Q: The target is profilin, from Metazoa: MTGQKHLMTNVNLLYDSLLATGHVNSCALLSRADGSVLASSVGYTPSPEQLQVVLDAFASPAEARKSGAKFEGRDYKVMRADKNSVYAQTGKKGLVAVRTHGHVILATYGDAHCPAVCIEACEKLGEYLRLKDK

The starting design is a minibinder of 69 residues: NNIEVDAEEFQRFNAGLFRHLDAFREAVEAGDDDKAADLRERFRELIEAGEYLEEGADAMVAEVRRRHQ

A model of the two together, with the target as the first chain:
Amino acid sequence: MTGQKHLMTNVNLLYDSLLATGHVNSCALLSRADGSVLASSVGYTPSPEQLQVVLDAFASPAEARKSGAKFEGRDYKVMRADKNSVYAQTGKKGLVAVRTHGHVILATYGDAHCPAVCIEACEKLGEYLRLKDK
Amino acid sequence: NNIEVDAEEFQRFNAGLFRHLDAFREAVEAGDDDKAADLRERFRELIEAGEYLEEGADAMVAEVRRRHQ
Repeated sequence: MTGQKHLMTNVNLLYDSLLATGHVNSCALLSRADGSVLASSVGYTPSPEQLQVVLDAFASPAEARKSGAKFEGRDYKVMRADKNSVYAQTGKKGLVAVRTHGHVILATYGDAHCPAVCIEACEKLGEYLRLKDK
Repeated sequence: NNIEVDAEEFQRFNAGLFRHLDAFREAVEAGDDDKAADLRERFRELIEAGEYLEEGADAMVAEVRRRHQ
């Protein structure tokens, strides 16, 4: 280490980019190569059902927008689904997934949060990772 | 298996989001309703699916006011 460059851990990256906004309940960083969770916020482990909903939306965005998504017995409206972004909301709670070359960023927000801040933070992190070819 | 992200570079890349967030908080704290509304609109412009923005922005305003009583 040169002392002139500070590399972030995956957990610190999630904290500084997402949780520090004050508008993210939980978040995780996943590898697209093998589906593993590289880091997550304290107490959060994405469920297999949640991950499948996200993967299905990326694979069939038009169908996801049309039929919505189900997670933990709740129906989510899919407000955006395309190649790299999925936004789903039920009431005031939501789920954001942003896909990059090698990763998926996953975040949730709740009643006290502004969804736009959570979404923008995820999109900014995704944009940065894509610029770094990650 | 850490992603090699330079902390200072990322902070500079991401600074606009946090400046915007800080400006919105300050406008709400000051009671500057016109400025707060303008800054809410900028969040909406950043998000293509904007129908959920109003409830989230209202929640943020309520949280800021709660902290400052």

A: Nothing here is measured in a lab; the structures and the effects of all mutations are computed predictions.

Q: In round one, the binder's glutamate 9 goes to aspartate and leucine 21 to proline. Is this variant likely to gain or lose affinity?

A: Likely to lose it, with no reliable binding pose predicted. Both positions are in the binder's first helix. In the starting design, Glu9 hydrogen-bonds to the target's Tyr128 and forms a salt bridge with its Lys132, while Leu21 rests against its Thr21 and Val117. Aspartate may fall short and proline may break the helix. The starting design remains the incumbent.

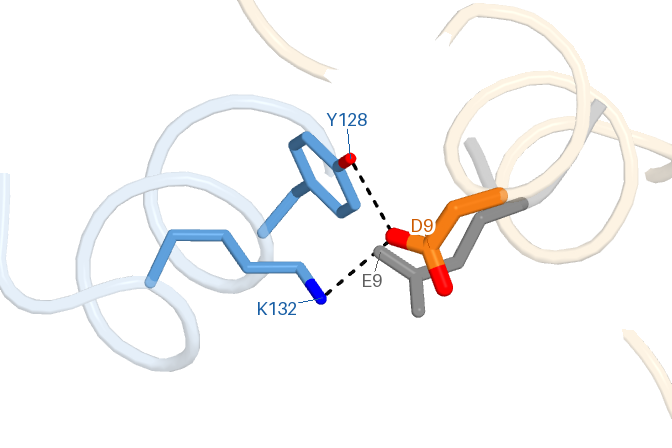
Glutamate 9 to aspartate beside the target's Tyr128 and Lys132, with the old side chain gray, the new one orange and target residues blue. Dashes in these pictures mark polar contacts in a single prediction; some don't hold up in repeat predictions, and the text doesn't count them.

Q: How do aspartate 6 to serine, phenylalanine 13 to asparagine and alanine 57 to glutamine change affinity?

A: They probably lower it, and the modelled pose becomes uncertain. The binder's Asp6 and Ala57 only graze the target, but Phe13, in the first helix, lies against the target's Lys124, Glu127, Tyr128 and Leu131. A small polar asparagine seems poor cover for that patch, though the three effects cannot be separated.

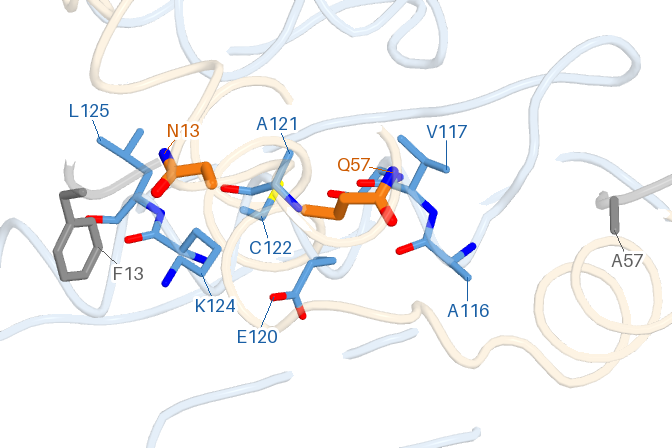
Phenylalanine 13 to asparagine and alanine 57 to glutamine, overlaid on the earlier pose near target residues including Val117, Glu120 and Lys124.

Q: Briefly: valine 5 to isoleucine with tyrosine 52 to phenylalanine, and binding?

A: No real effect is predicted, so neither is kept. In the binder's opening loop, Ile5 retains valine's backbone hydrogen bond to the target's Met8 and still touches its Leu13 and Tyr128. In a later loop, Phe52 holds on to the target's Ile119 but gives up Met79 and Gln89, which suggests those two contacts matter little.

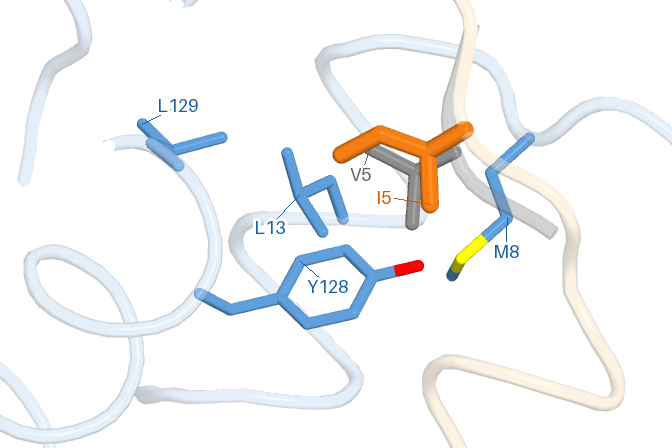
Valine 5 to isoleucine among the target's Met8, Leu13, Tyr128 and Leu129.

Q: Is phenylalanine 13 to leucine with isoleucine 47 to arginine harmful or helpful?

A: Harmful, the prediction suggests, and no dependable pose emerges. Leucine is hydrophobic but lacks the flat ring that meets the target's Tyr128. In the binder's second helix, arginine puts a charge where Ile47 nestles against the target's Ala116, Ile119 and Glu120. Either could be responsible.

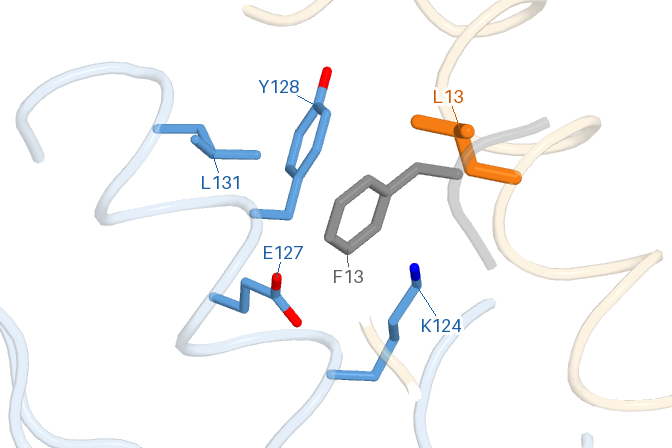
Phenylalanine 13 to leucine near the target's Lys124, Glu127, Tyr128 and Leu131.

Q: Assess asparagine 1 to phenylalanine, tyrosine 52 to glutamine and glutamate 55 to threonine. Is affinity likely to rise or fall?

A: Likely neither; predicted affinity holds, and the incumbent stays. Binder residue 1 bonds to the target's Asn10 through its backbone, which phenylalanine can do too. Gln52 loses tyrosine's packing, again suggesting it is dispensable, and position 55 in the third helix has no lasting contact before or after.

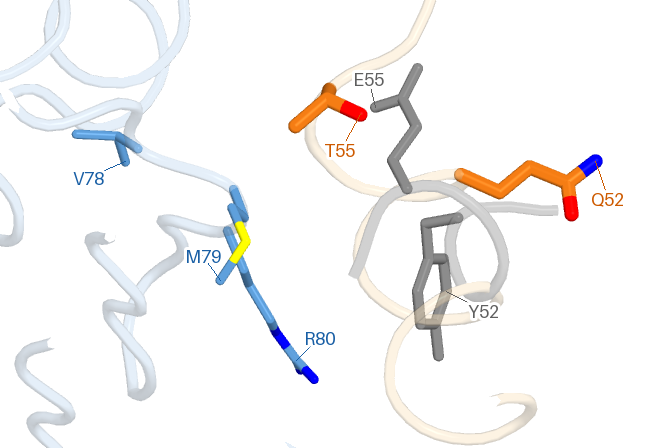
Tyrosine 52 to glutamine and glutamate 55 to threonine, with the old binder overlaid on the new pose, near the target's Val78, Met79 and Arg80.

Q: What do phenylalanine 13 to arginine and alanine 57 to tryptophan do to affinity?

A: They probably lower it, leaving no convincing modelled pose. Arginine could in principle pair with the target's Glu127, but it replaces a hydrophobic ring with a positive charge near the target's Lys124. Tryptophan adds considerable bulk in the third helix, where alanine just brushes the target's Cys114.

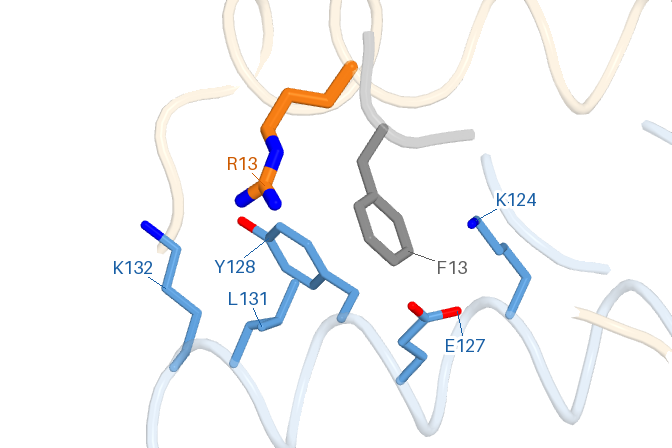
Phenylalanine 13 to arginine beside the target's Lys124, Glu127, Tyr128, Leu131 and Lys132.

Q: In brief, what about binding with glutamate 9 to leucine, phenylalanine 13 to histidine and glutamate 51 to valine?

A: It is predicted to be impaired, and the pose is unresolved. Leucine cannot make Glu9's polar bonds to the target's Tyr128 and Lys132, and histidine offers a smaller, more polar ring than Phe13. The binder's Glu51, in a loop, has no stable contact to lose, so the other two mutations are likelier causes.

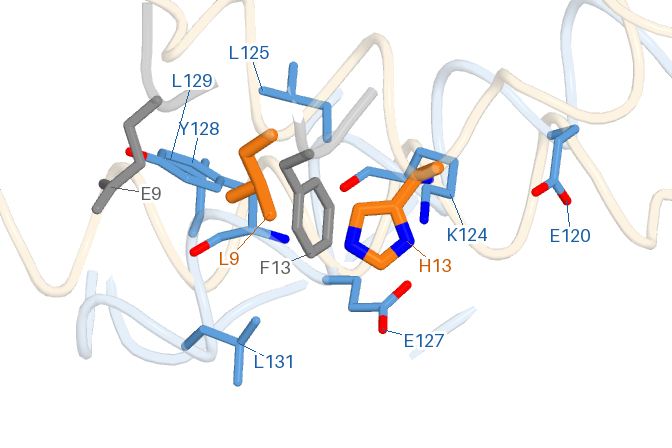
Phenylalanine 13 to histidine and glutamate 9 to leucine, overlaid on the earlier pose near target residues including Lys124, Tyr128 and Leu131.

Q: Are asparagine 1 to glutamine and isoleucine 47 to methionine harmful or helpful?

A: Helpful, according to the prediction, and this variant becomes the incumbent. The binder's Gln1 keeps the backbone bond to the target's Asn10. Met47 still lies on the target's Ala116 and Ile119 but no longer on Glu120. A flexible, unbranched side chain may fit more easily there, but the contacts do not really explain the gain, and neither mutation can take sole credit.

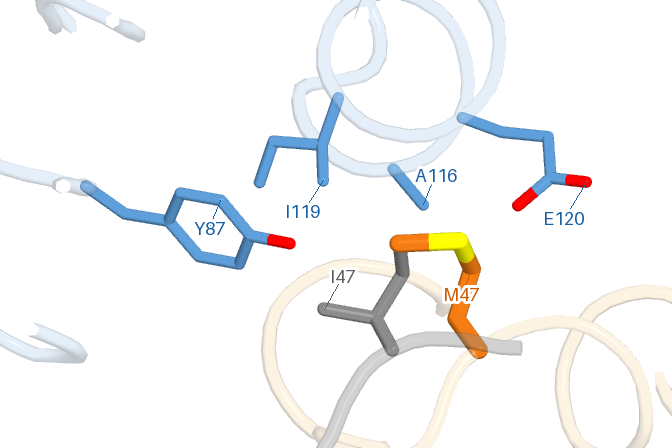
Isoleucine 47 to methionine beside the target's Tyr87, Ala116, Ile119 and Glu120.

Q: This round has glutamate 8 to leucine, leucine 17 to proline and methionine 47 to alanine. Gain or loss of affinity?

A: Likely a large loss, with no trustworthy pose predicted. Proline probably distorts the first helix just where Leu17 meets the target's Glu120 and Ala121. Alanine removes most of the side chain covering the target's Ala116 and Ile119. The binder's Glu8 only skims the target's His6.

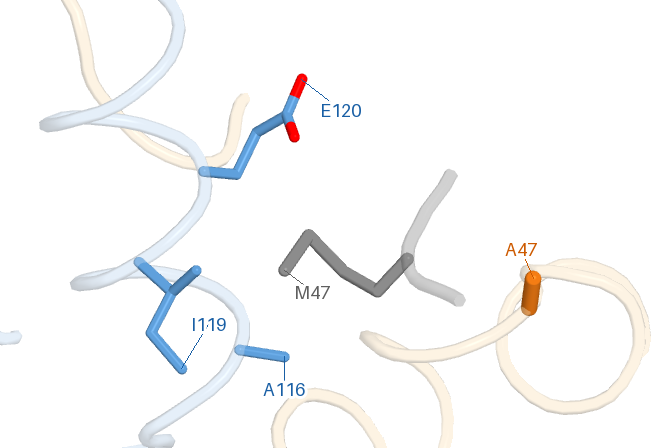
Methionine 47 to alanine, overlaid on the earlier pose beside the target's Ala116, Ile119 and Glu120.

Q: How is affinity changed by isoleucine 3 to phenylalanine and phenylalanine 13 to valine?

A: It probably drops sharply, and the predicted placement is unreliable. Ile3, in the binder's opening loop, tucks against the target's Leu29, His103, Leu129 and Lys134, where a rigid ring may not fit. Valine at 13 is much smaller than phenylalanine and less comfortable in a helix.

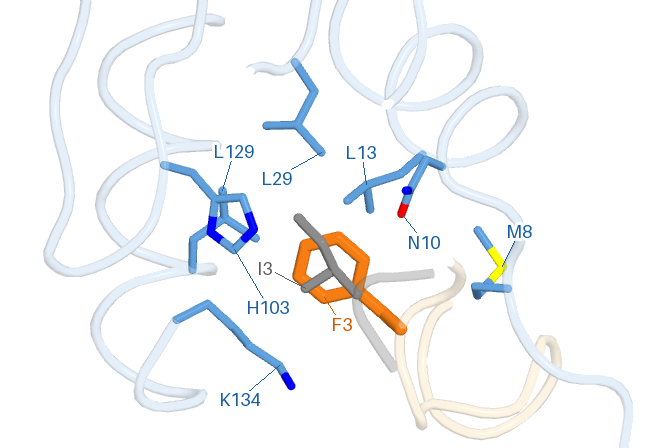
Isoleucine 3 to phenylalanine among target residues including Leu29, His103, Leu129 and Lys134.

Q: Briefly: phenylalanine 18 to arginine with tyrosine 52 to isoleucine, and binding?

A: They are expected to impair it, and no clear pose is found. Phe18, in the first helix, covers the target's Ala20 and Thr21, small uncharged residues that offer arginine no charged partner. The incumbent's Tyr52 touches the target's Met79, Pro115, Ala116 and Ile119, but earlier replacements there seem tolerated, so suspicion leans toward position 18.

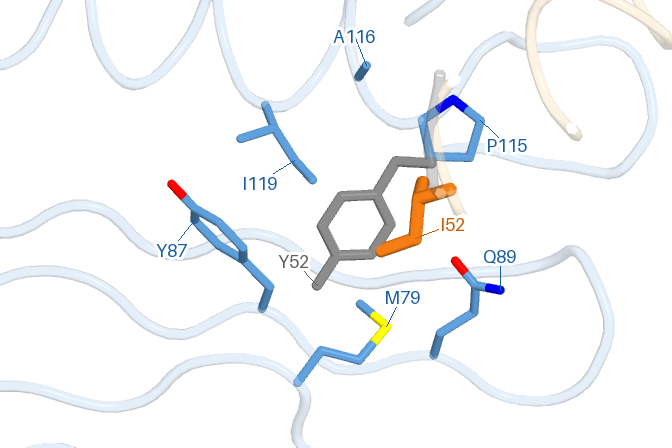
Tyrosine 52 to isoleucine near target residues including Met79, Pro115, Ala116 and Ile119.

Q: Is phenylalanine 13 to aspartate with leucine 21 to phenylalanine harmful or helpful?

A: Very harmful, by the prediction, with the pose left in doubt. Aspartate removes the ring and brings a negative charge near the target's Glu127. The binder's new Phe21 may also crowd the target's Thr21 and Val117, against which leucine fits.

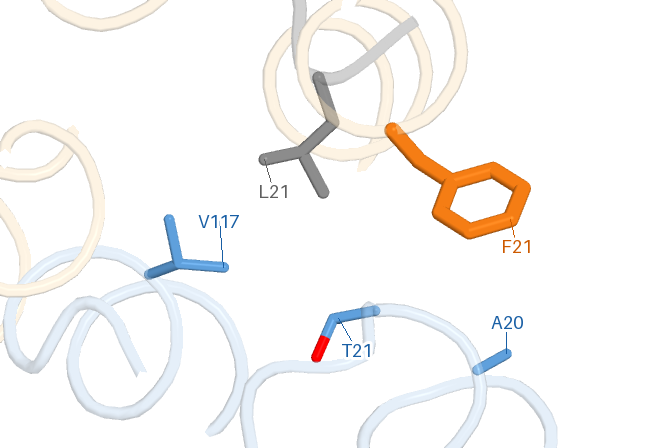
Leucine 21 to phenylalanine, overlaid on the earlier pose beside the target's Ala20, Thr21 and Val117.

Q: Assess aspartate 6 to leucine, glycine 56 to tryptophan and methionine 60 to threonine for a gain or loss of affinity.

A: A large loss is likely, and the model settles on no firm pose. In the third helix, Gly56 lies close to the target's His113, Cys114 and Pro115, perhaps leaving no room for tryptophan. Threonine shortens the side chain with which Met60 reaches the target's His23 and Cys114. The binder also loses Asp6, which now rests on the target's Lys5.

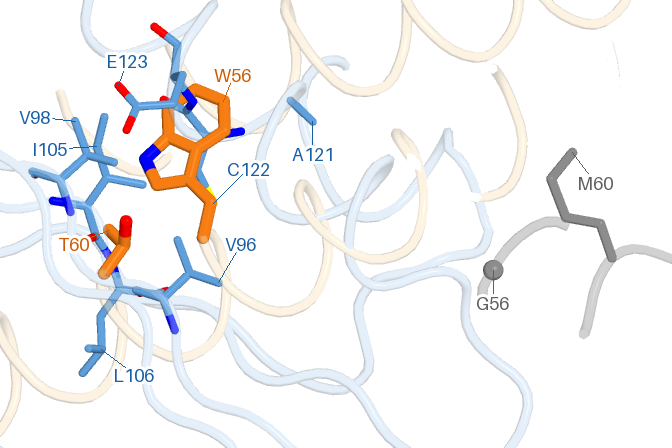
Glycine 56 to tryptophan and methionine 60 to threonine, overlaid on the earlier pose with target residues including Val96, Ile105 and Cys122.

Q: How do glutamine 1 to asparagine and glycine 56 to serine change affinity?

A: They probably lower it, and the binder shifts in the model. Its Asn1, the original residue, keeps the backbone bond to the target's Asn10, while Ser56 loses glycine's faint contact. Position 56 may have little room for any side chain, but the reversal at position 1 could also contribute.

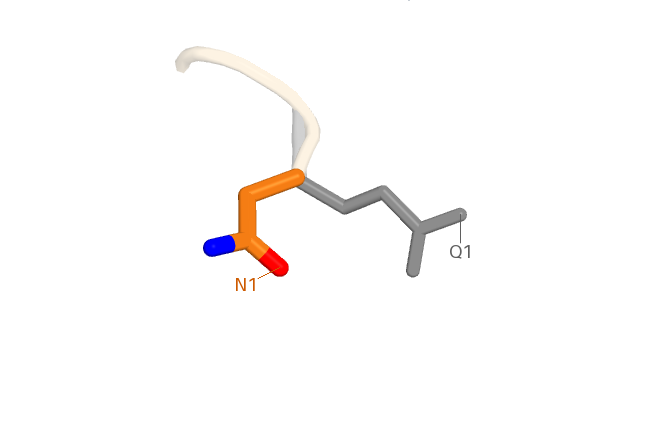
Glutamine 1 to asparagine, with no target residue near enough to be drawn.

Q: In short, aspartate 6 to phenylalanine with leucine 17 to valine, and binding?

A: Severely impaired, the prediction says, with no credible pose. Valine is shorter than leucine and favors helices less, so it may not reach the target's Glu120 and Ala121. Phenylalanine removes a negative charge beside the target's Lys5. All three variants that replace the binder's Asp6 lose ground, though each carries other changes.

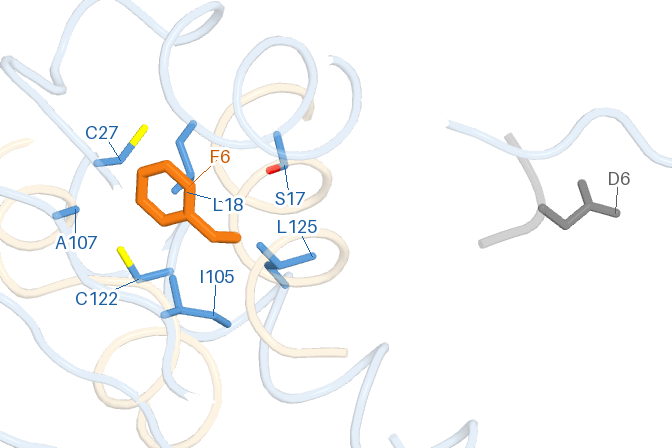
Aspartate 6 to phenylalanine, overlaid on the earlier pose with target residues including Ser17, Leu18 and Leu125.

Q: Are asparagine 2 to glutamate, valine 5 to isoleucine and glycine 16 to alanine harmful or helpful?

A: Very helpful, in the prediction, and this is the new incumbent. The binder's Glu2 keeps asparagine's contacts with the target's Thr9 and Asn10 and adds another hydrogen bond to Asn10. Ile5 keeps valine's contacts and also reaches the target's Leu129, Lys132 and Lys134. Ala16 has no steady contact, like the glycine before it, but may stiffen the first helix.

The pose shifts too. The binder's Ile3 gains the target's Leu13, and its Asn14 bonds to the backbone of the target's Asp16. Meanwhile Glu9, Phe10 and Phe13 stop packing against the target's Tyr128, Ser17 and Lys124, respectively. Since Ile5 brings no predicted gain alongside Phe52 in round three, its value may depend on its companions.

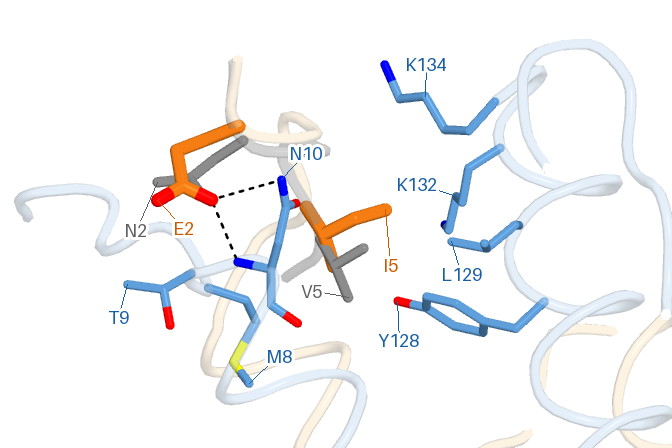
Valine 5 to isoleucine and asparagine 2 to glutamate beside target residues including Met8, Asn10, Tyr128, Leu129 and Lys134.

Q: With glutamate 4 to glycine and tyrosine 52 to proline, is the binder likely to gain or lose affinity?

A: Likely to gain it, by the prediction, so both carry forward. The binder's Glu4 only grazes the target's Leu7 and Lys134, whereas Gly4 makes a backbone hydrogen bond to Lys134. Gln1 and Ile3 now pair backbone to backbone with the target's Asn10 and Met8, although Glu2 loses its hold on Thr9 and the Asn10 backbone. Glycine's flexibility may let the loop settle. Pro52 gives up the contact that tyrosine, in the shifted pose, makes with the target's Tyr128, and its share in the gain is unclear.

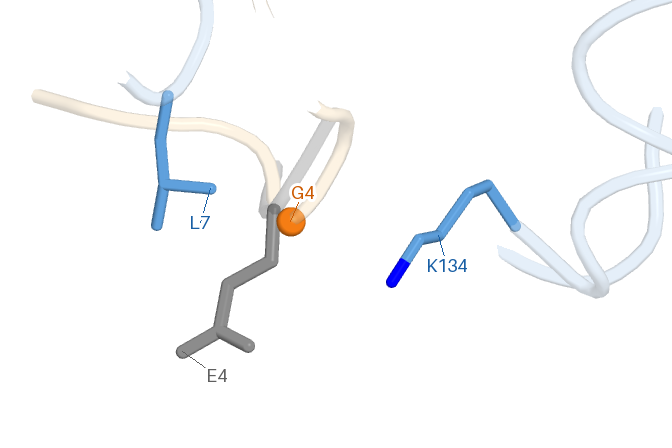
Glutamate 4 to glycine beside the target's Leu7 and Lys134.

Q: How do phenylalanine 13 to glutamate and leucine 17 to tyrosine change affinity?

A: They probably lower it greatly, so neither is kept. The binder's Glu13 trades packing on the target's Tyr128 for a hydrogen bond to it and a salt bridge with Lys132. Tyr17 keeps leucine's contact with the target's Lys124 and bonds to the Glu120 backbone. But the pose moves, and Gln1 and Ile3 lose their new backbone pairing. The added polar bonds apparently do not repay the lost ring and pairing.

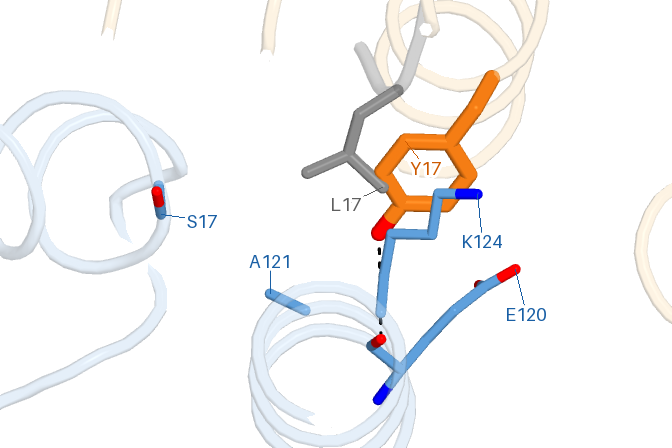
Leucine 17 to tyrosine near the target's Ser17, Glu120, Ala121 and Lys124.

Q: Which design is best overall?

A: The one from round seventeen, which has a confidently modelled interface and is predicted to bind far better than the start. It carries Gln1, Glu2, Gly4, Ile5, Ala16, Met47 and Pro52: QEIGIDAEEFQRFNAALFRHLDAFREAVEAGDDDKAADLRERFRELMEAGEPLEEGADAMVAEVRRRHQ

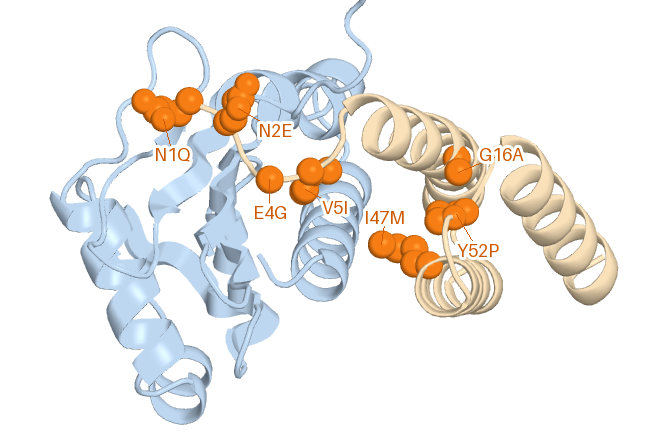
The final complex, with the target pale blue, the binder pale orange and side chains that differ from the start as orange spheres.

Q: What does this target want from a binder?

A: The predictions favor an opening loop whose backbone, at positions 1, 3, 5 and 7, pairs with the target's Asn10, Met8 and His6. Aliphatic side chains at 3 and 5 suit the target's Met8 and Lys134, and glycine fits between them.

They also favor a hydrophobic face on the first helix. The binder's Phe10 and Phe13 meet the target's Tyr128, Phe18 covers its Ala20 and Thr21, and leucines 17 and 21 lie on its Lys124, Glu120 and Ala121. From the second helix, flexible Met47 ends up against the target's Tyr128 and Leu131. Salt bridges join the binder's Glu9 to the target's Lys132 and its Arg40 to the target's Glu120. Positions 1 and 52 accept varied side chains.

The predictions disfavor proline in the first helix, charges on its hydrophobic face, a ring at position 3, and replacing the binder's Asp6, Leu17 or Gly56. These warnings are inferences, since mutations never come singly here. The most consistent concerns the binder's Phe13: every variant without it is predicted to bind less well.